Designing a nanobody against UPF0178 protein GX750_01915

Target, UPF0178 protein GX750_01915 from Clostridia bacterium: MRILVDADACPQTVMELLGAEALKRNLEVLFVTSLAHVREEERWQGYQFLIVDQLPEAVDLAIANRLRSGDLVVTQDYGLAALALGRGALALSPSGLIYDDDNIGALLSWRHLSAVQRRKGARVRGNIRDLKPQELLRFQDALNKVLGFG

Starting nanobody, numbered sequentially along its chain: QVQLQESGGGLVQAGGSLRLSCAASGGSISRFTMGWFRQAPGKEREFVAASPGSSGYPYYADSVRGRFTISRDNAKNTVYLEMNSLKPEDTAVYYCAARQFKRGESESESKLTFWGQGTQVTVSS

In silico complex, binder last:
């Protein structure tokens, strides 16, 4: 199993938690990021990043091109999540929402209505806030559930 | 190549405390997710704790949560495991580990995690 992460929309604390899970479970984690969000601090030197152009959906396309059955995708994009589920992969949002067959259809319908009205092109997620402690715990619980661990 | 050396193990009575140290050389611990694992006789190595390389949220196995504390001192390039309220079932060889995510295009997957030699902890009843 690999974990593929849309790092442009991923809080630092979630990335750190995924580092701990990679050690704990001997997992490969690939962070996909655009040029605008390259992380250069020393603490990220051990993290594997795939850097893509700053184009609309470039991060999502890079993930989709590498995605395999049994992988886990961490993303806020409902379209990418639906693609992952359709390929026998798992999908989870950084906020701890587990995507599944029961919710993905409604999420895609709401995305269509909302996306037509919201930003176009590369709205960069430059103000990703840190998760509150309870939000991080929700992500950790969701991650353990989708990985099949307690 | 990072190299890890554990110390601080020993014999302790149930209910007692120990502090393990993991000194790193050949690389800065700030670039790794650091962790502790343990292996009891006849059992597989199991996860104990992880520190993801910042002042973020440390992670623990359920069996040690509330009793063990992982910490780092980046200036000394050292990781610690404070173990309190020790139980006989905590008896094991404790290993320090350093994990990086980068795939070495020319290296084996075994280069992603670096291990220490281990230190024995024995908790007597």
């Amino acid at each position: 199993m690999r974990i593929l992460v849309d790092a442009d929309a991923c809080p630092q604390t979630v990335m750190e938690l995924l580092g701990a899970e990679a050690l704990k479970r001997n997992l490969e984690v690939l962070f996909v990021t655009s040029l605008a969000h390259v992380r250069e601090e020393e603490r990220w030197q051990g993290y594997q990043f795939l850097i893509v152009d700053q184009l609309p959906e470039a991060v999502d396309l890079a993930i989709a091109n590498r995605l395999r059955s049994g992988d886990l995708v961490v993303t806020q994009d409902y379209g990418l999540a639906a693609l992952a589920l359709g390929r026998g992969a798992l999908a989870l949002s950084p906020s701890g929402l587990i995507y599944d067959d029961d919710n993905i259809g409604a999420l895609l319908s709401w995305r269509h209505l909302s996306a037509v009205q919201r930003r176009k092109g590369a709205r960069v997620r430059g103000n990703i806030r840190d998760l509150k402690p309870q939000e991080l715990l929700r992500f950790q619980d969701a991650l353990n559930k989708v990985l099949g661990f307690g | 190549q990072v190299q890890l050396q554990e110390s601080g193990g020993g014999l302790v009575q149930a209910g007692g405390s120990l502090r393990l140290s993991c000194a790193a050389s050949g690389g800065s611990i700030s670039r790794f997710t650091m962790g502790w694992f343990r292996q009891a006789p006849g059992k597989e190595r199991e996860f104990v704790a992880a520190s993801p390389g910042s002042s973020g949220y440390p992670y623990y196995a359920d069996s040690v949560r509330g009793r063990f504390t992982i910490s780092r001192d980046n200036a000394k390039n050292t990781v610690y495991l404070e173990m309190n309220s020790l139980k006989p079932e905590d008896t094991a060889v404790y290993y320090c580990a350093a994990r990086q995510f980068k795939r070495g295009e020319s290296e084996s997957e075994s280069k992603l995690t670096f291990w220490g030699q281990g230190t024995q902890v024995t908790v007597s009843s």

All structures and binding effects described here come from computation rather than measurement.

1. What does R to Y at position 103, in the binder's CDR3 loop, do to the starting design? Prediction: The modelled interface improves, and this mutant becomes the parent sequence, the design that further substitutions build on. R103 only makes a backbone hydrogen bond to target Q48. Tyrosine keeps a backbone link there, packs against target L30, Q48 and L50, and hydrogen bonds to target R66. An uncharged ring probably suits these leucines and the nearby positive charge better than arginine does.

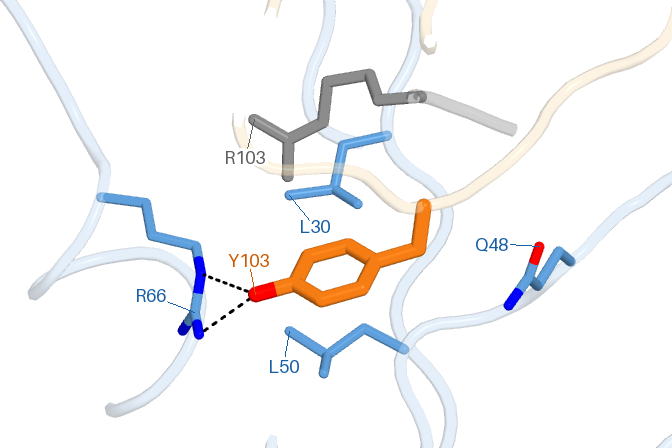
R (gray) to Y (orange) at position 103, with target L30, Q48, L50 and R66 in blue and the old binder overlaid on the new pose. Here and below, any dashes link polar atoms that lie close in one sampled model; the text follows the consensus of the predictions, so the two can differ.

2. How does the binder fare with P to L at position 52, in CDR2, and Y to V at position 103? Prediction: It comes out far behind. In the parent sequence, P52 rests against target E16 and Y103 covers target L30 and L50. The mutant cannot be placed reliably on the target, so contacts cannot tell us which substitution is responsible.

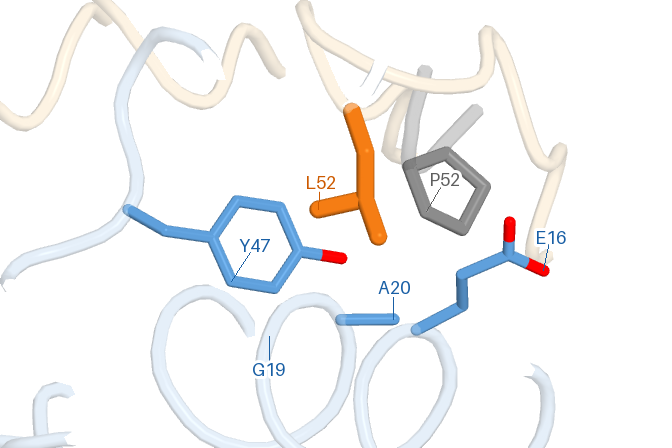
P to L at position 52, beside target E16, G19, A20 and Y47.

3. What follows from combining T to P at position 33, in CDR1, with Y to I at position 103 and T to Q at position 113, both in CDR3? Prediction: The mutant is a better predicted binder, and all three substitutions enter the parent sequence. Position 33 trades contact with target L23 for G19 and Y47. Binder Q113 lies against L23 and hydrogen bonds to its backbone, where threonine only grazed it. Binder I103 gives up the bond to target R66 but still covers L30, Q48 and L50, suggesting that this patch needs no aromatic ring. The individual contributions cannot be separated.

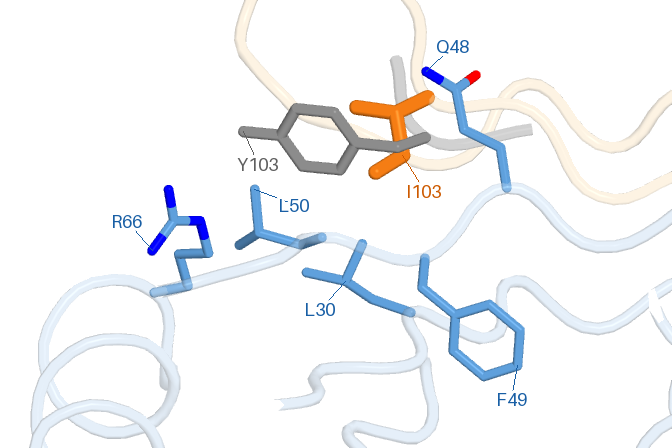
Y to I at position 103, with target L30, Q48, F49, L50 and R66.

4. Does K to P at position 111, in CDR3, make a difference? Prediction: The substitution is predicted to be deleterious, so K111 stays. Lysine leans on target N26, whereas proline finds no lasting contact, and binder Y59 loses its hydrogen bond to the backbone of target A20. Proline may both lack the reach and constrain the loop unfavorably.

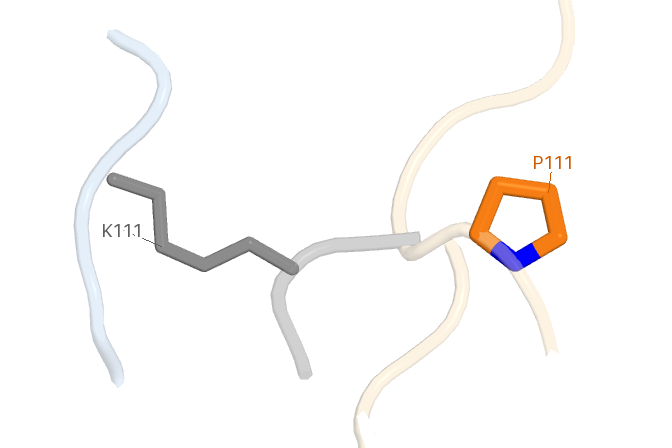
K to P at position 111, with the old binder overlaid on the new pose and no target residue near enough to show.

5. What about S to R at position 54, in CDR2, together with K to Y at position 111? Prediction: The pair is strongly deleterious in the model and is dropped. The backbone of binder S54 normally hydrogen bonds to target E16, while K111 touches target N26. With the bulkier replacements no dependable binding arrangement emerges, which leaves the cause open.

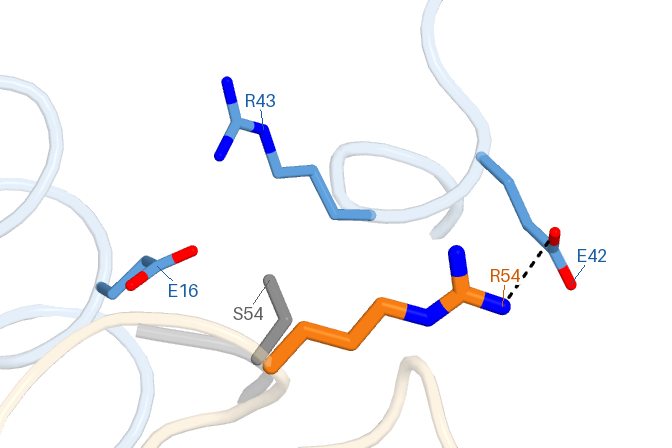
S to R at position 54, near target E16, E42 and R43.

6. How does R to Q at position 99, in CDR3, compare with the parent sequence? Prediction: It is a much poorer predicted binder. R99 lies along target A22 and L23 and hydrogen bonds to the backbones of A22 and L27, around the end of a helix. The mutant's placement is uncertain, but the shorter, neutral glutamine plausibly cannot reproduce arginine's reach and hydrogen bonding.

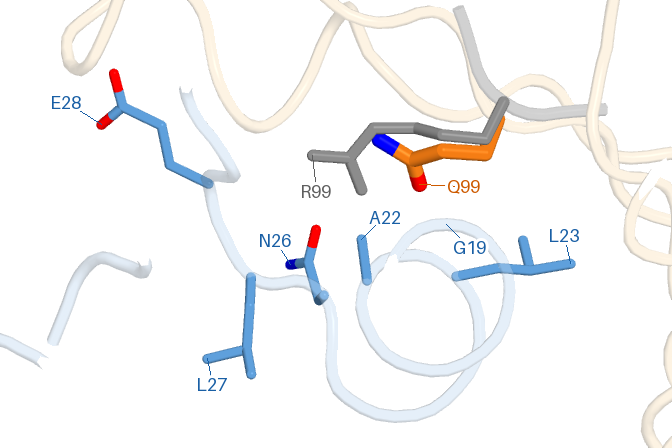
R to Q at position 99, with target A22, L23, N26 and L27.

7. What is the effect of I to S at position 103? Prediction: The modelled interface deteriorates, and isoleucine is retained. Serine still bonds to target Q48 through its backbone but no longer touches target L30 or L50. A new salt bridge from binder E105 to target R66 does not make up the difference. As in mutant 1, covering the leucines with a nonpolar side chain appears to matter.

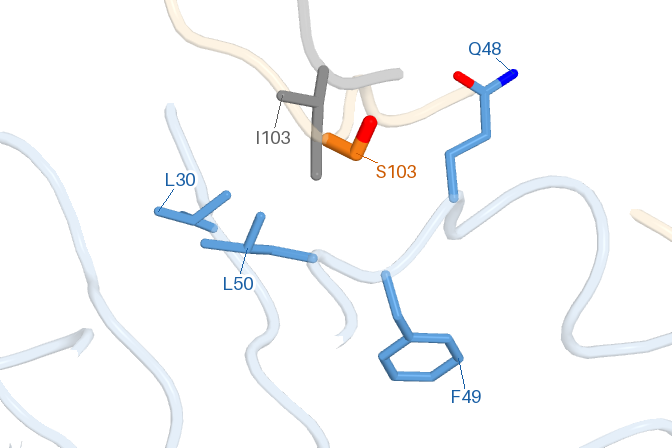
I to S at position 103, facing target L30, Q48, F49 and L50.

8. Where do F to S at position 32, in CDR1, and F to R at position 101, in CDR3, leave the design? Prediction: It comes out behind the parent sequence. Binder F101 nestles among target G19, A22, V29, F31 and Y47, with backbone bonds to G46 and Q48. Arginine instead reaches toward target Q45 and the backbones of R39 and E41, while binder S32 only brushes target G46, against which F32 packed. Vacating the nonpolar pocket is a likely cost, though either substitution could contribute.

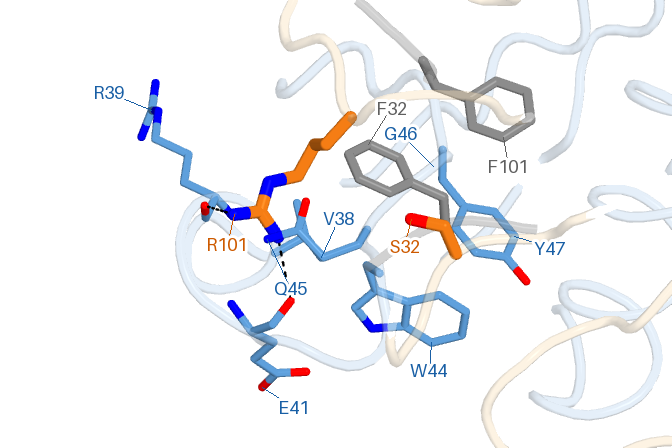
F to R at position 101 and F to S at position 32, with target R39, E41, Q45, G46 and Y47 and the old binder overlaid on the new pose.

9. What happens with S to A at position 30, in CDR1, and F to D at position 101? Prediction: The modelled interface deteriorates sharply. Alanine touches target E42 but lacks serine's hydrogen bond to it. Aspartate keeps the backbone bond to target G46 and rests on Q48, abandoning the pocket, probably because a charge is costly to bury there. Binder S54 and Y59 also lose hydrogen bonds to the target helix. Neither substitution is tested alone.

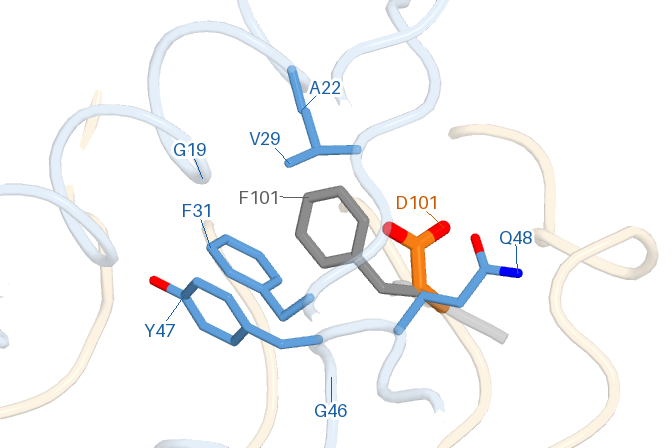
F to D at position 101, with target G19, A22, V29, F31, G46, Y47 and Q48.

10. How does the design respond to G to Y at position 53, in CDR2? Prediction: This mutant falls far behind. Glycine makes only glancing contact with target E16, and the tyrosine version yields no trustworthy complex to inspect. The loop may need glycine's flexibility or have no room for a ring.

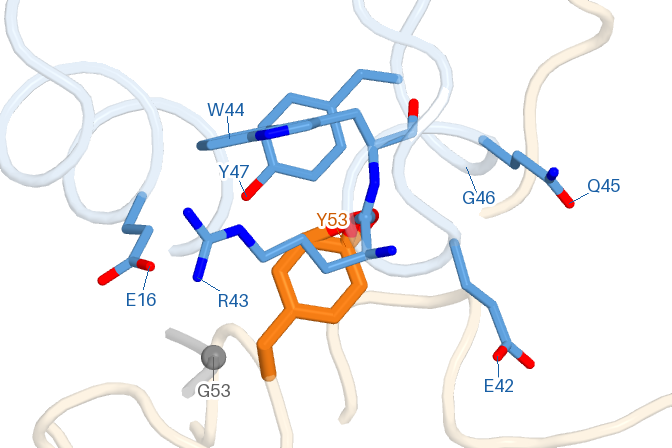
G to Y at position 53, near target E16, E42, R43 and Y47.

11. What does F to E at position 101 do on its own? Prediction: It is predicted to be highly deleterious. Like aspartate, glutamate holds the backbone bond to target G46 and touches Q48, but loses phenylalanine's packing against target G19, A22, V29, F31 and Y47. Hydrogen bonds from binder S54 and Y59 disappear again. Here the loss traces to position 101 alone, supporting the idea that the pocket disfavors charge.

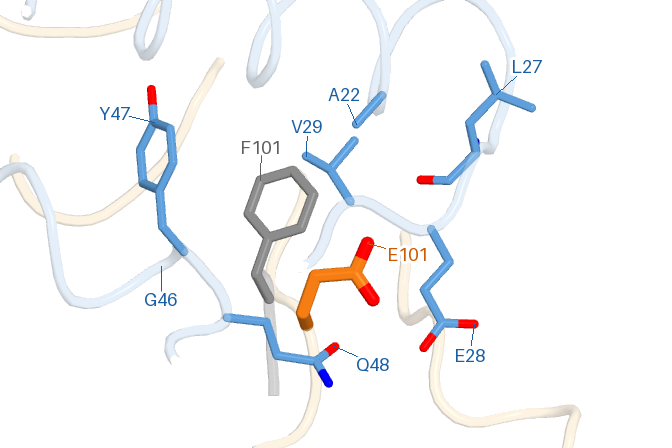
F to E at position 101, beside target A22, V29, G46, Y47 and Q48.

12. What comes of S to T at position 55, in CDR2, with R to G at position 99? Prediction: The result is a far poorer predicted binder. Threonine preserves serine's hydrogen bonds to target E16 but not the one to R43. Glycine hardly reaches target L23 and loses arginine's bonds to the backbones of A22 and L27. Given mutant 6, removing R99 is the likelier cause, although T55 may add to it.

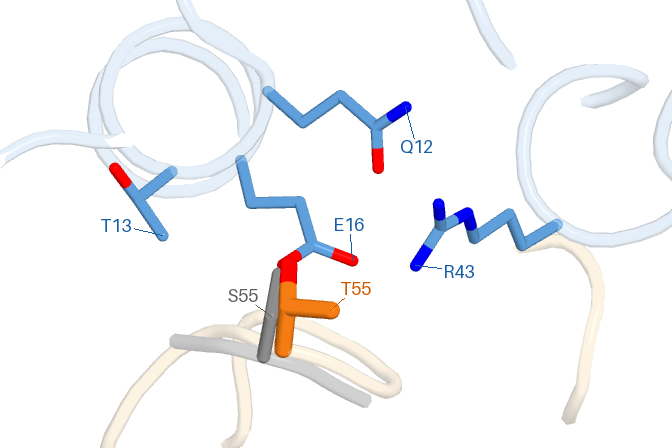
S to T at position 55, with target Q12, T13, E16 and R43.

13. How do G to P at position 56 and Y to A at position 57, both in CDR2, play out? Prediction: Together they put the mutant far behind. Proline gains packing against target T13, E16 and L17, but glycine's backbone hydrogen bond to E16 is gone, as expected for a residue with no amide hydrogen. Alanine loses tyrosine's contact with target L136. Either loss could outweigh the added packing.

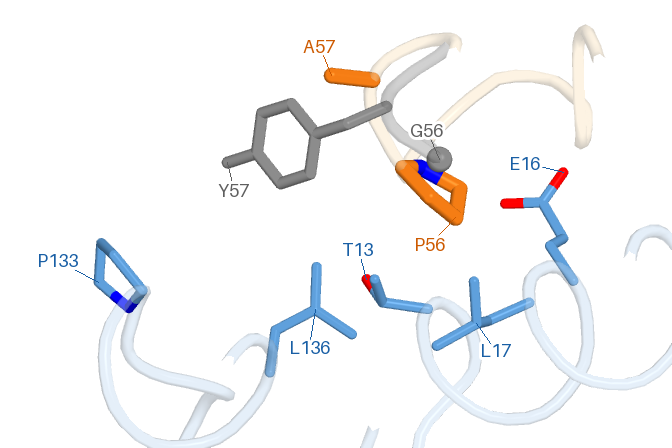
G to P at position 56 and Y to A at position 57, near target T13, E16, L17 and L136.

14. What if CDR1 carries S to Y at position 30 and F to L at position 32? Prediction: The modelled interface becomes much worse. Tyrosine barely meets target E42, to which serine was hydrogen bonded, and leucine loses phenylalanine's packing against target G46. Binder S28 also loses its bond to target E42, and binder R31 its backbone bond to target G46, so the pair seems to loosen much of the loop.

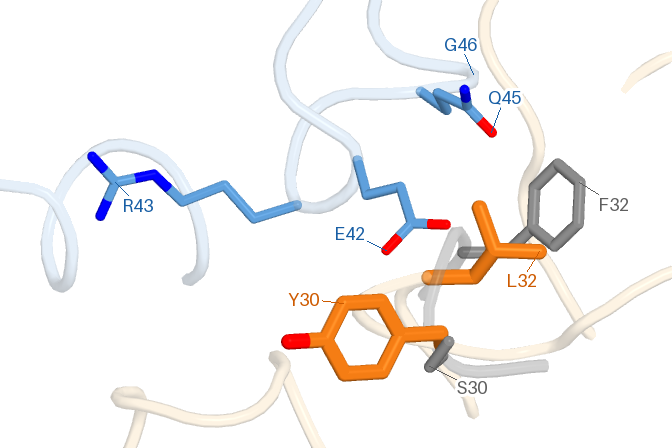
S to Y at position 30 and F to L at position 32, with target E42, R43, Q45 and G46.

15. What difference does F to Y at position 101, the addition of a hydroxyl group, make? Prediction: The mutant is a much poorer predicted binder. Tyrosine touches target Y47 and Q48, but loses G19, A22, V29 and F31 along with the backbone bonds to G46 and Q48. Being aromatic is apparently not enough, and the pocket may be too tight or too nonpolar for the hydroxyl.

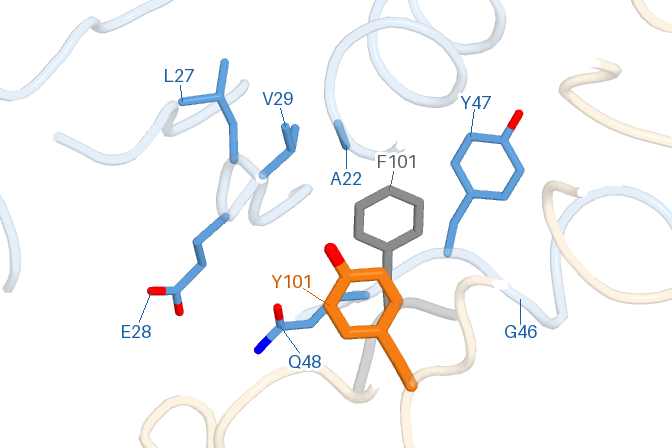
F to Y at position 101, alongside target A22, V29, G46, Y47 and Q48.

16. How does a mutant fare with P to R at position 33, A to S at position 98 and F to P at position 101? Prediction: It lands far behind the parent sequence. In that design, P33 contacts target G19 and Y47, A98 in CDR3 skims target L23, and F101 fills the pocket. No reliable complex is obtained for the mutant. Losing F101 could be enough, but the other substitutions cannot be excluded.

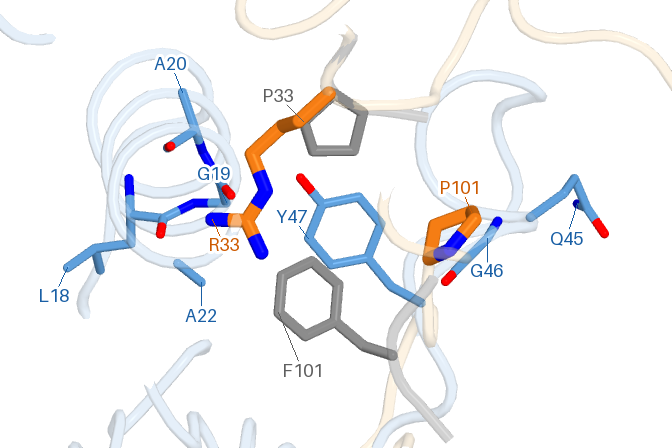
F to P at position 101 and P to R at position 33, overlaid on the earlier pose with target G19, A22, G46 and Y47.

17. What results from S to R at position 30 and G to V at position 56? Prediction: The combination is predicted to be beneficial and becomes the parent sequence. Arginine replaces serine's hydrogen bond to target E42 with a salt bridge and packing. Valine adds contact with target T13, E16 and L136 and, unlike proline in mutant 13, keeps the backbone bond to E16. Both changes plausibly help, despite lost hydrogen bonds at binder S55 and Y59, but neither is isolated.

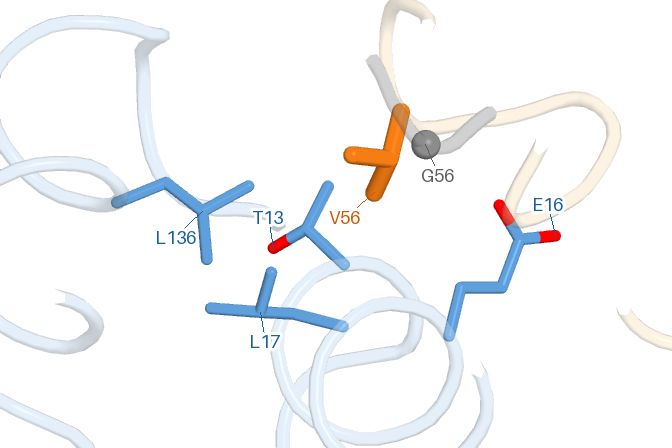
G to V at position 56, with target T13, E16, L17 and L136.

18. Does S to H at position 55 change the picture? Prediction: The mutant comes out behind, so serine stays. Histidine retains serine's backbone bond to target E16 and its hydrogen bond to R43, packs against both, and adds a further bond to E16. These contacts do not explain the decline, a reminder that extra contacts need not make a better predicted binder.

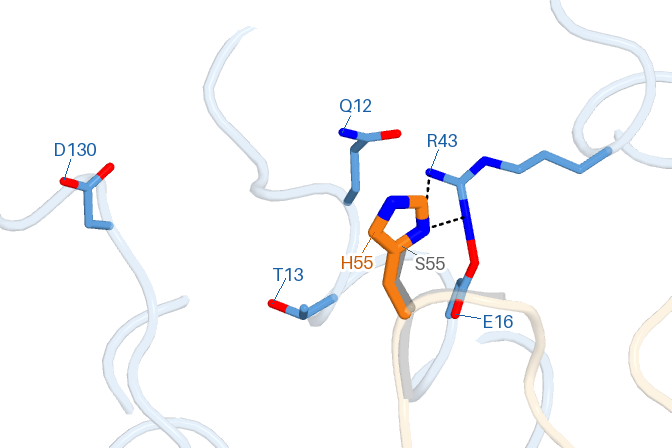
S to H at position 55, near target Q12, T13, E16, R43 and D130.

The best design is mutant 17, a far better predicted binder than the start, with a confidently modelled interface. It carries S to R at position 30, T to P at position 33, G to V at position 56, R to I at position 103 and T to Q at position 113.

Final sequence: QVQLQESGGGLVQAGGSLRLSCAASGGSIRRFPMGWFRQAPGKEREFVAASPGSSVYPYYADSVRGRFTISRDNAKNTVYLEMNSLKPEDTAVYYCAARQFKIGESESESKLQFWGQGTQVTVSS

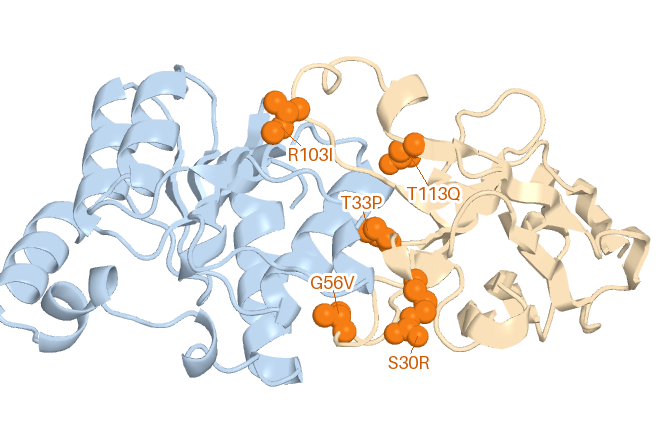
The final complex, with the target pale blue, the binder pale orange and the side chains that differ from the start as orange spheres.

The predictions favor a binder anchored by CDR3. Position 101 calls for phenylalanine in the pocket formed by target G19, A22, V29, F31 and Y47, with its backbone paired to target G46 and Q48. Position 99 favors arginine, which reaches the backbones of target A22 and L27. Position 103 suits a sizeable, largely nonpolar side chain, such as isoleucine or tyrosine, over the target surface around L50.

Around this core, the favored CDR1 has arginine at position 30 facing target E42, phenylalanine at 32 against G46 and proline at 33 against G19 and Y47, although these preferences come from combined substitutions. In CDR2, the predictions favor keeping positions 53 to 55 small and pairing them with valine at 56, so that the loop's backbone still bonds to target E16. They argue against charge or even an added hydroxyl at 101, shorter side chains at 99, serine at 103, rings at 53 or 55, and proline at 111 and possibly 56.